# Substitutions in a minibinder against a *Pseudomonas amygdali* leucine-rich repeat domain protein

The target is a leucine-rich repeat domain protein from *Pseudomonas amygdali*.

Target sequence, possibly a single domain of the protein: MRGLFRRLGIGAPSHSPELAVKSLYPDFSEEQVTTFLQALRAEHTGSASQLTNFVRQRLQGLAQELSTLQTGLDNWVLQAEPSSLLRPRAIAALRIRNCWRRLSAHCRNYQGEFLGYSLDLEGLRIGNMPQVLADFSHVAVLNARNMRLTHSQADVLLKETLKN

Starting minibinder, 66 residues: MEREREERIAFRAFLRNERFLRRKIKKNPTPEAFADLALLYSYWRAFRRGDLSPLRFIKSAVAFVR

Here is the predicted structure of the unmutated complex.
Amino acid sequence: MRGLFRRLGIGAPSHSPELAVKSLYPDFSEEQVTTFLQALRAEHTGSASQLTNFVRQRLQGLAQELSTLQTGLDNWVLQAEPSSLLRPRAIAALRIRNCWRRLSAHCRNYQGEFLGYSLDLEGLRIGNMPQVLADFSHVAVLNARNMRLTHSQADVLLKETLKN
Amino acid sequence: MEREREERIAFRAFLRNERFLRRKIKKNPTPEAFADLALLYSYWRAFRRGDLSPLRFIKSAVAFVR
Repeated sequence: MRGLFRRLGIGAPSHSPELAVKSLYPDFSEEQVTTFLQALRAEHTGSASQLTNFVRQRLQGLAQELSTLQTGLDNWVLQAEPSSLLRPRAIAALRIRNCWRRLSAHCRNYQGEFLGYSLDLEGLRIGNMPQVLADFSHVAVLNARNMRLTHSQADVLLKETLKN
Repeated sequence: MEREREERIAFRAFLRNERFLRRKIKKNPTPEAFADLALLYSYWRAFRRGDLSPLRFIKSAVAFVR
């Protein structure tokens, strides 16, 4: 029974590695897809006959990371107390997921060099930050201004040292 | 009574609320309407994972139709 409903989501991985990359990062250009796949292939240290399976496994791992992130964010949103946190958390979760998928704004220096992606949570009263198991090393800027944290949450943020 | 019946009712509730919220956003794209749609999808995914019963999902989804 359960298979019918589960079939409707991002289900089976694409046979094409290019389509799998576009599924993860929908705004990548063809050049970005090619560059991304080149970087993955460069991680392979085994025989050339194993390369196709290595790339497939790495892409499946990224799809699993996105699925795990989605689940963690959904749980964090739906555990909101008081219920007034539900909407801000839903927005934050959407922005966090989009940032992981490289759908957020680019950060560039004054010379136009790409530094990474931004995550903008400004003004969202979310109570606490979600605990997520995903790689956000592509994020150059986190905007957490005016999130109106409680005293204990503000104290945690101060102890974690403001990044800006 | 039947688990399949409850799941069909939950799916129909999901479709009704998704259509309502998408129409609401099309007419007036407010942050609140986008948040409600995001919440509906979070509830729907939790239901599909087995983390919410059909009845709990239906109760949560009815709140969006106001």

All structures and binding outcomes described here are computational predictions, not measurements.

## p.Ala35Tyr

With the starting design as the template, p.Ala35Tyr in binder helix 2 is predicted to bind far worse. Ala35 rests against target Arg87 and Ile91, whereas the mutant cannot be placed reliably on the target. A site that suits a methyl group probably lacks room for an aromatic ring.

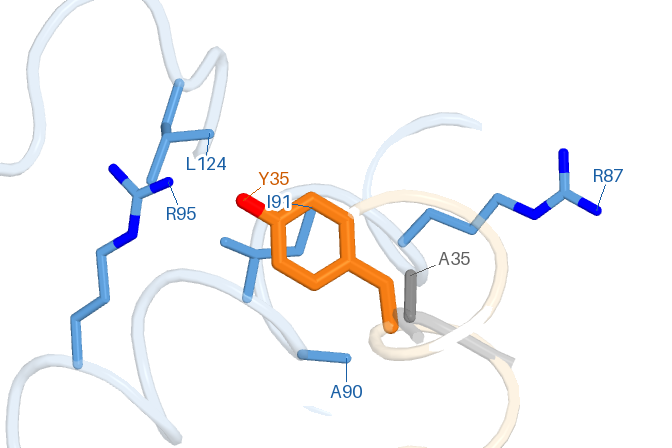
The p.Ala35Tyr mutant overlaid on the template pose, with the old side chain gray, the new one orange and target residues, including Arg87, Ala90 and Ile91, blue. Only one of the repeated predictions is pictured each time, with dashes for its possible hydrogen bonds; the text follows the consensus of the predictions, so the two can differ.

## p.Asp51Tyr

The loop substitution p.Asp51Tyr is expected to give a weaker binder. Binder Asp51 only grazes target Asn75, and the mutant has no dependable bound model. So marginal a contact does not explain the decline.

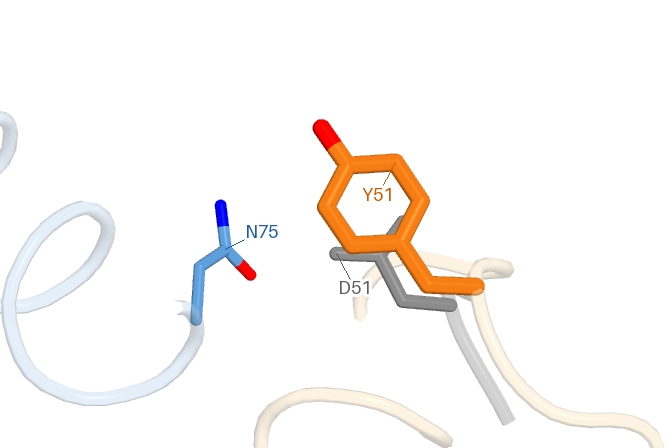
The p.Asp51Tyr substitution beside target Asn75.

## p.Ala46Leu

In helix 2, p.Ala46Leu is predicted to bind worse than the template. Binder Ala46 lies just within reach of target Leu78. Leucine could in principle extend this hydrophobic contact, but the mutant's placement is uncertain, which suggests that the extra bulk is poorly accommodated.

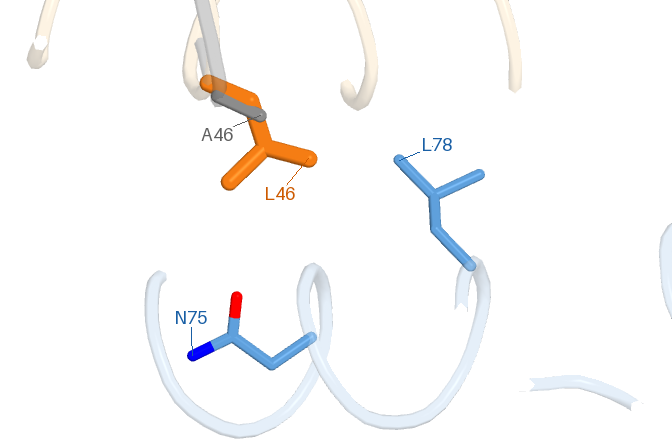
The p.Ala46Leu substitution with target Asn75 and Leu78.

## p.Glu4His

Predicted binding is about the same with p.Glu4His, and the template is retained. Neither glutamate nor histidine at this helix 1 position keeps up a contact with the target, so the lost charge appears to matter little.

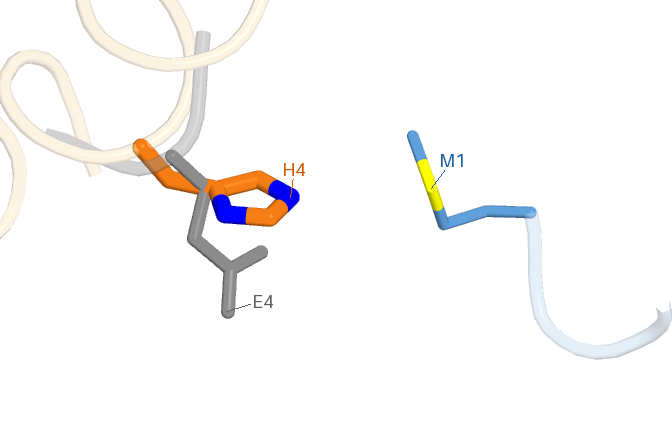
The p.Glu4His substitution with target Met1.

## p.Ala35Gln

The p.Ala35Gln mutant is expected to be a much weaker binder. The packing of Ala35 on target Arg87 and Ile91 gives way to a poorly defined complex. Since flexible, polar glutamine fares as badly as aromatic tyrosine, size is the likely constraint at this helix 2 position.

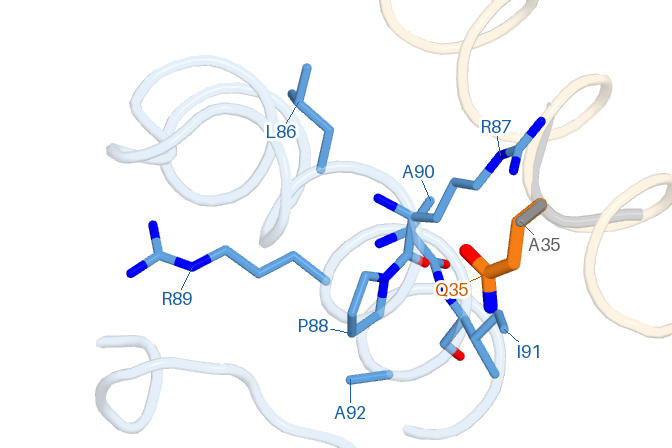
The p.Ala35Gln mutant overlaid on the template pose, with target Leu86 through Ala92.

## p.Leu39Phe

The helix 2 mutant p.Leu39Phe is predicted to bind far worse. Binder Leu39 nestles against target Leu86, Arg87 and Ala90, and no trustworthy arrangement emerges with phenylalanine. Hydrophobic character is preserved, so the larger, flat ring may simply be a poor fit for this patch.

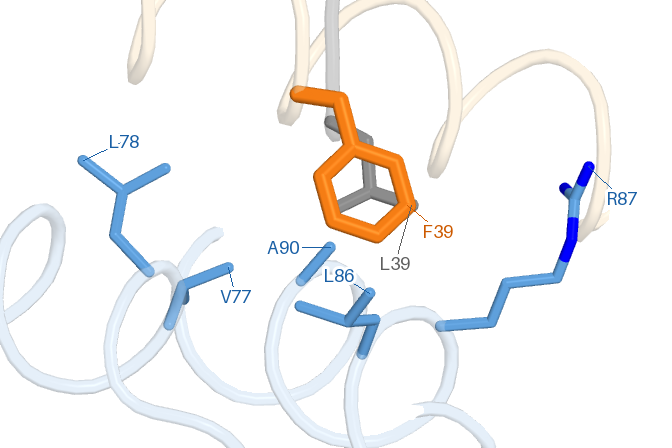
The p.Leu39Phe substitution among target Val77, Leu78, Leu86, Arg87 and Ala90.

## p.Ser42Arg

A much weaker binder is expected from p.Ser42Arg in helix 2. Binder Ser42 hydrogen-bonds to target Asp74 and sits against both that residue and Leu78. Although arginine could complement the aspartate's charge, the mutant's binding mode is unresolved. The long side chain plausibly does not fit where the helices approach so closely.

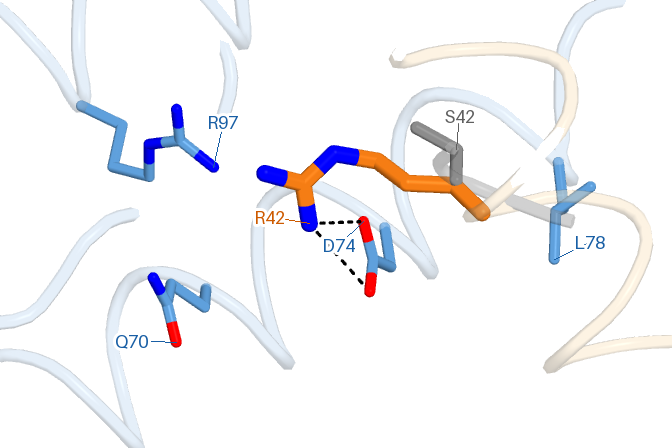
The p.Ser42Arg substitution with target Gln70, Asp74, Leu78 and Arg97.

## p.Leu39Met

With p.Leu39Met, the design is predicted to bind much worse. Leucine's contacts with target Leu86, Arg87 and Ala90 have no reliably modelled counterpart in the mutant. Taken with the phenylalanine result, this suggests that the site selects for leucine's branched shape and that hydrophobicity alone is insufficient.

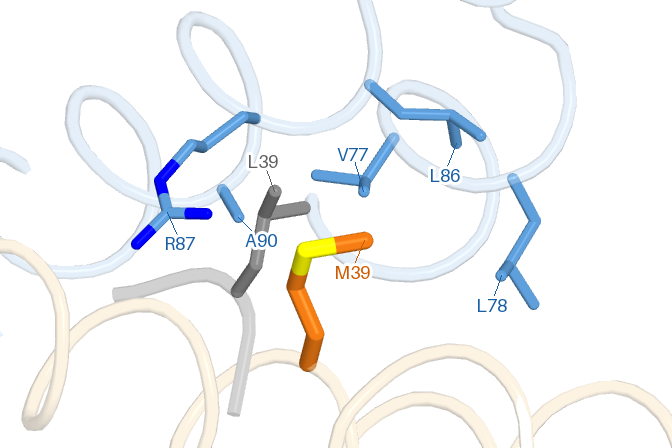
The p.Leu39Met substitution among target Val77, Leu78, Leu86, Arg87 and Ala90.

## p.Arg45Thr

The p.Arg45Thr mutant, in helix 2, is expected to be a far weaker binder. Binder Arg45 lies along target Gln70 and forms a salt bridge with Asp74, despite the nearby positive charge of target Arg97. The short, neutral threonine leaves the complex ill defined. The bridge and packing probably outweigh any repulsion that the substitution relieves.

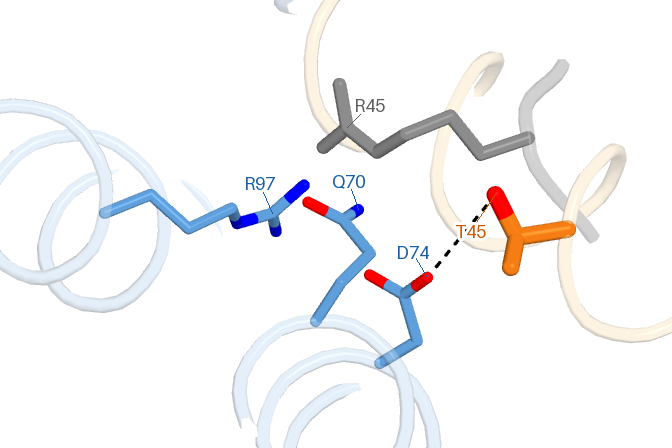
The p.Arg45Thr substitution with target Gln70, Asp74 and Arg97.

## p.Glu4Leu

The p.Glu4Leu mutant is predicted to bind about as well as the template and is not carried forward. Like glutamate and histidine, leucine makes no lasting target contact here, consistent with a helix 1 position outside the interface.

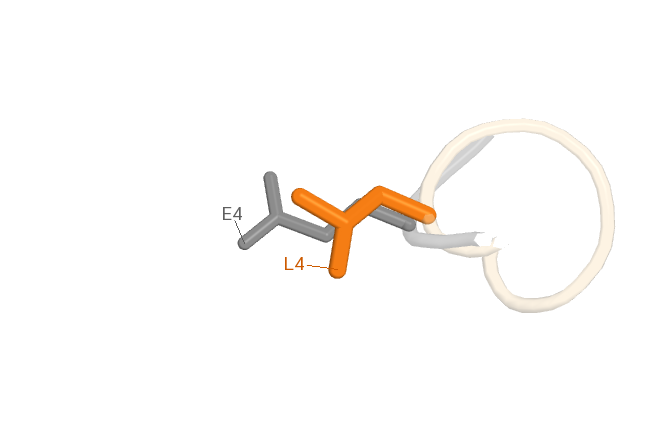
The p.Glu4Leu substitution, with the template overlaid on the mutant pose and no target residue near enough to draw.

## p.Trp44Ile

Expected binding is essentially unchanged by p.Trp44Ile in helix 2, so the template stands. Binder Trp44 has no persistent target contact, whereas Ile44 meets target Leu8. Binder Phe11 and Phe14 also gain packing against target Leu4, and binder Glu18 forms a salt bridge with target Arg7. These additions near the target's N terminus bring no net predicted benefit, for reasons the contacts do not reveal.

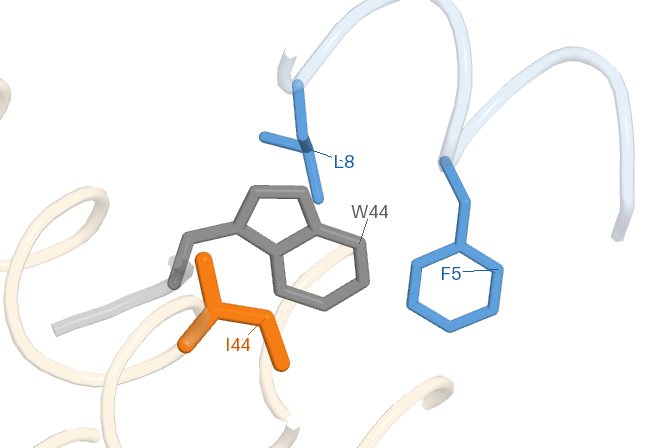
The p.Trp44Ile substitution with target Phe5 and Leu8.

## p.Phe34Ile

The helix 2 mutant p.Phe34Ile is predicted to bind far better and becomes the template. Binder Phe34 does not engage the target consistently, but Ile34 packs against Phe5, in a loop near the target's N terminus. The smaller, branched side chain may let that aromatic ring settle against helix 2 while still offering it a nonpolar surface.

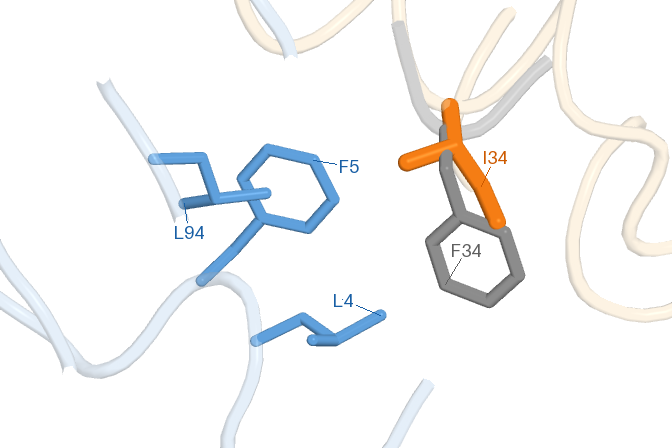
The p.Phe34Ile substitution with target Leu4, Phe5 and Leu94.

## p.Glu32Arg

On the Ile34 template, p.Glu32Arg is expected to give a much weaker binder. Both residues at this helix 2 position lie against target Arg87, but the mutant brings a positive charge close to it. Because the packing persists, electrostatic repulsion is the likeliest cause.

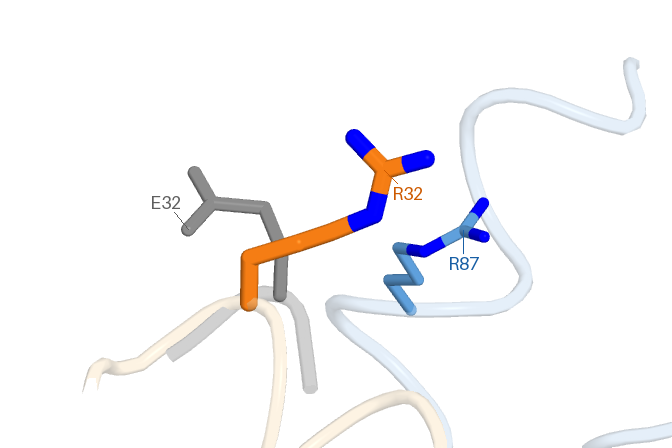
The p.Glu32Arg substitution beside target Arg87.

## p.Arg49Leu

The p.Arg49Leu mutant is predicted to bind far worse. Binder Arg49, in helix 2, contacts target Thr71 and forms a salt bridge with Asp74. Leucine merely brushes Thr71 and cannot pair with the aspartate, and the binder shifts on the target. The arginine therefore appears to help anchor this end of the helix.

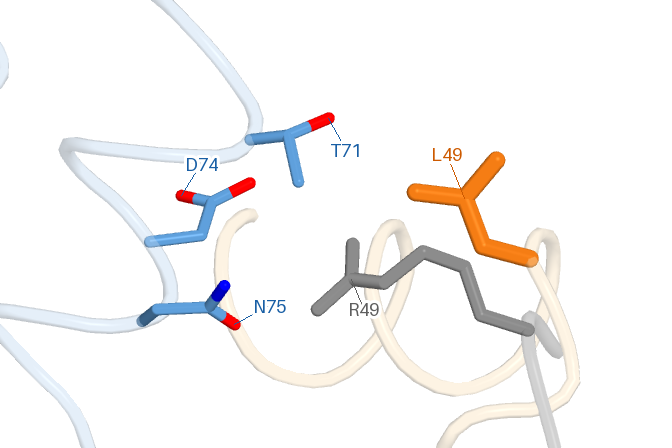
The p.Arg49Leu substitution with target Thr71, Asp74 and Asn75.

## p.Arg22Trp

A weaker binder is expected from p.Arg22Trp in helix 1. Binder Arg22 makes only glancing contact with target Met1 and Phe5, while tryptophan packs against target Arg2 and Phe5. The added packing does not account for the decline, although the bulky ring might disturb how Phe5 meets helix 2.

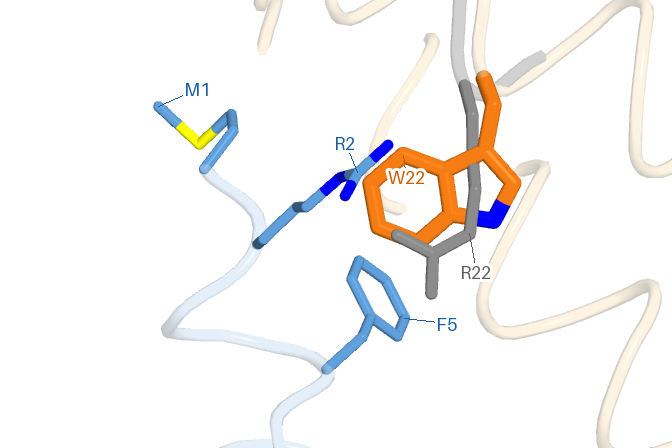
The p.Arg22Trp substitution with target Met1, Arg2 and Phe5.

## p.Ser42Asn

With p.Ser42Asn, the design is predicted to bind much worse. In the template, Ser42 hydrogen-bonds to target Asp74 and contacts Leu78. Asparagine presses against target Asp74, Val77 and Leu78 without that hydrogen bond. Its larger polar amide may be costly to bury beside two hydrophobic residues.

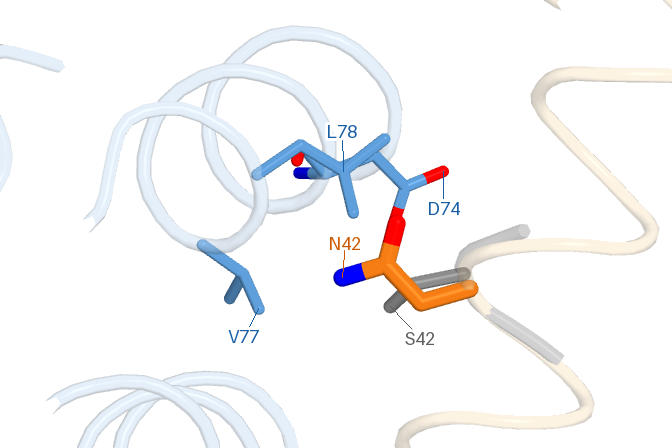
The p.Ser42Asn substitution with target Asp74, Val77 and Leu78.

## p.Ala35Tyr on the Ile34 template

In this background, p.Ala35Tyr is expected to produce a far weaker binder. The close fit of alanine against target Arg87 and Ile91 is again replaced by an uncertain complex. The neighbouring Ile34 apparently creates no extra room at binder position 35.

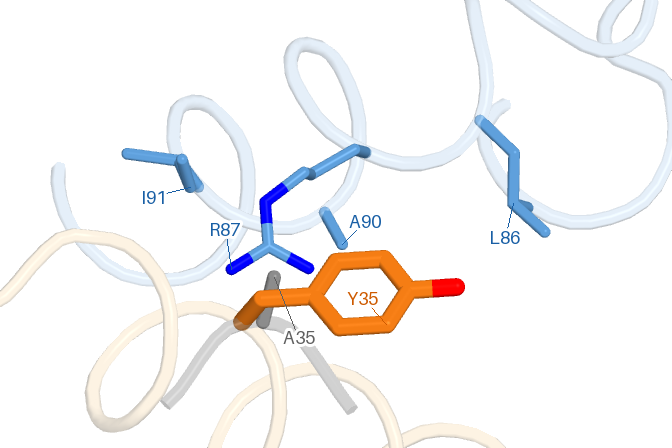
The p.Ala35Tyr substitution with target Leu86, Arg87, Ala90 and Ile91.

## p.Pro31Val

The p.Pro31Val mutant is predicted to bind far worse. Binder Pro31, at the start of helix 2, scarcely reaches target Ile91, and valine makes fuller contact with it, so the contacts alone offer no explanation. Proline often favors the first turn of a helix, and its rigidity may help position this one.

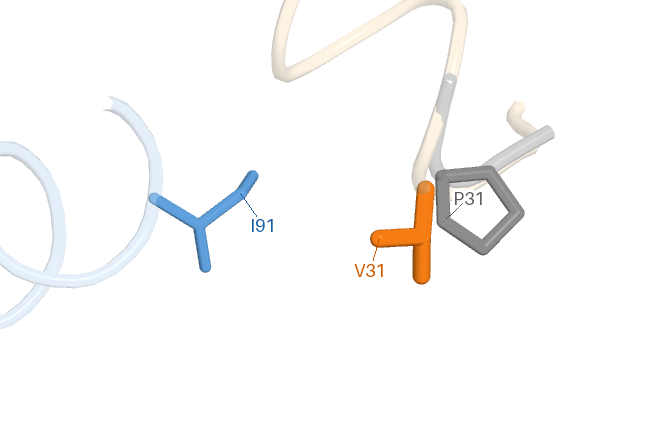
The p.Pro31Val substitution beside target Ile91.

## p.Ser42Val

The p.Ser42Val mutant is expected to be a stronger binder and becomes the template. Valine gives up serine's hydrogen bond to target Asp74 but packs against Asp74, Val77 and Leu78. Elsewhere, binder Glu32 loses its contact with target Arg87. Asparagine reaches the same target residues with the opposite outcome, so the gain probably reflects valine's compact, nonpolar side chain.

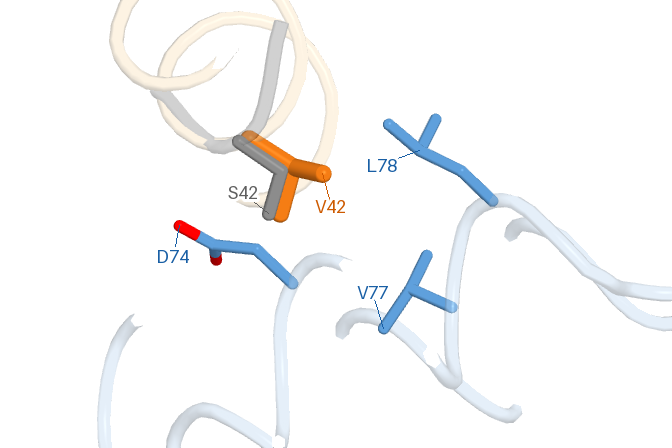
The p.Ser42Val substitution with target Asp74, Val77 and Leu78.

## The design carrying p.Phe34Ile and p.Ser42Val

The best design overall combines p.Phe34Ile and p.Ser42Val. It is predicted to bind far better than the starting design, and its interface is modelled with confidence.

Final sequence: MEREREERIAFRAFLRNERFLRRKIKKNPTPEAIADLALLYVYWRAFRRGDLSPLRFIKSAVAFVR

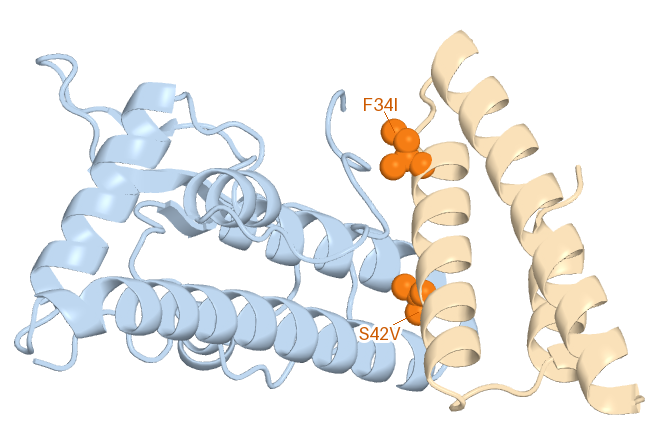
The whole final complex, with the target pale blue, the binder pale orange and the substituted side chains, Ile34 and Val42, as orange spheres.

The predictions favor a binder whose helix 2 presents a closely fitted hydrophobic face with complementary charges toward either end. Binder Ile34, Leu37, Ala38 and Tyr41 gather around target Phe5, with Ile34 also reaching target Ile91 and Ala38 meeting target Ala90. Isoleucine is preferred to phenylalanine at binder position 34. Position 35 favors a small alanine against target Arg87 and Ile91, and position 39 favors leucine against target Leu86, Arg87 and Ala90. At position 42, compact, nonpolar valine suits target Val77 and Leu78, and binder Tyr43 adds further packing on Leu78.

The favored charges are an acidic binder Asp36, paired with target Arg87, and basic binder Arg45 and Arg49, both paired with target Asp74.

The predictions argue against enlarging binder Ala35 or Ala46, exchanging Leu39 for phenylalanine or methionine, and placing a larger polar residue at position 42. They also disfavor a positive charge at position 32, the loss of Arg45, Arg49 or Pro31, and the bulky aromatics tried at peripheral positions 22 and 51. Additional contacts alone do not ensure better predicted binding: the gains come from modestly sized, branched hydrophobic side chains that appear to fit the surface they face.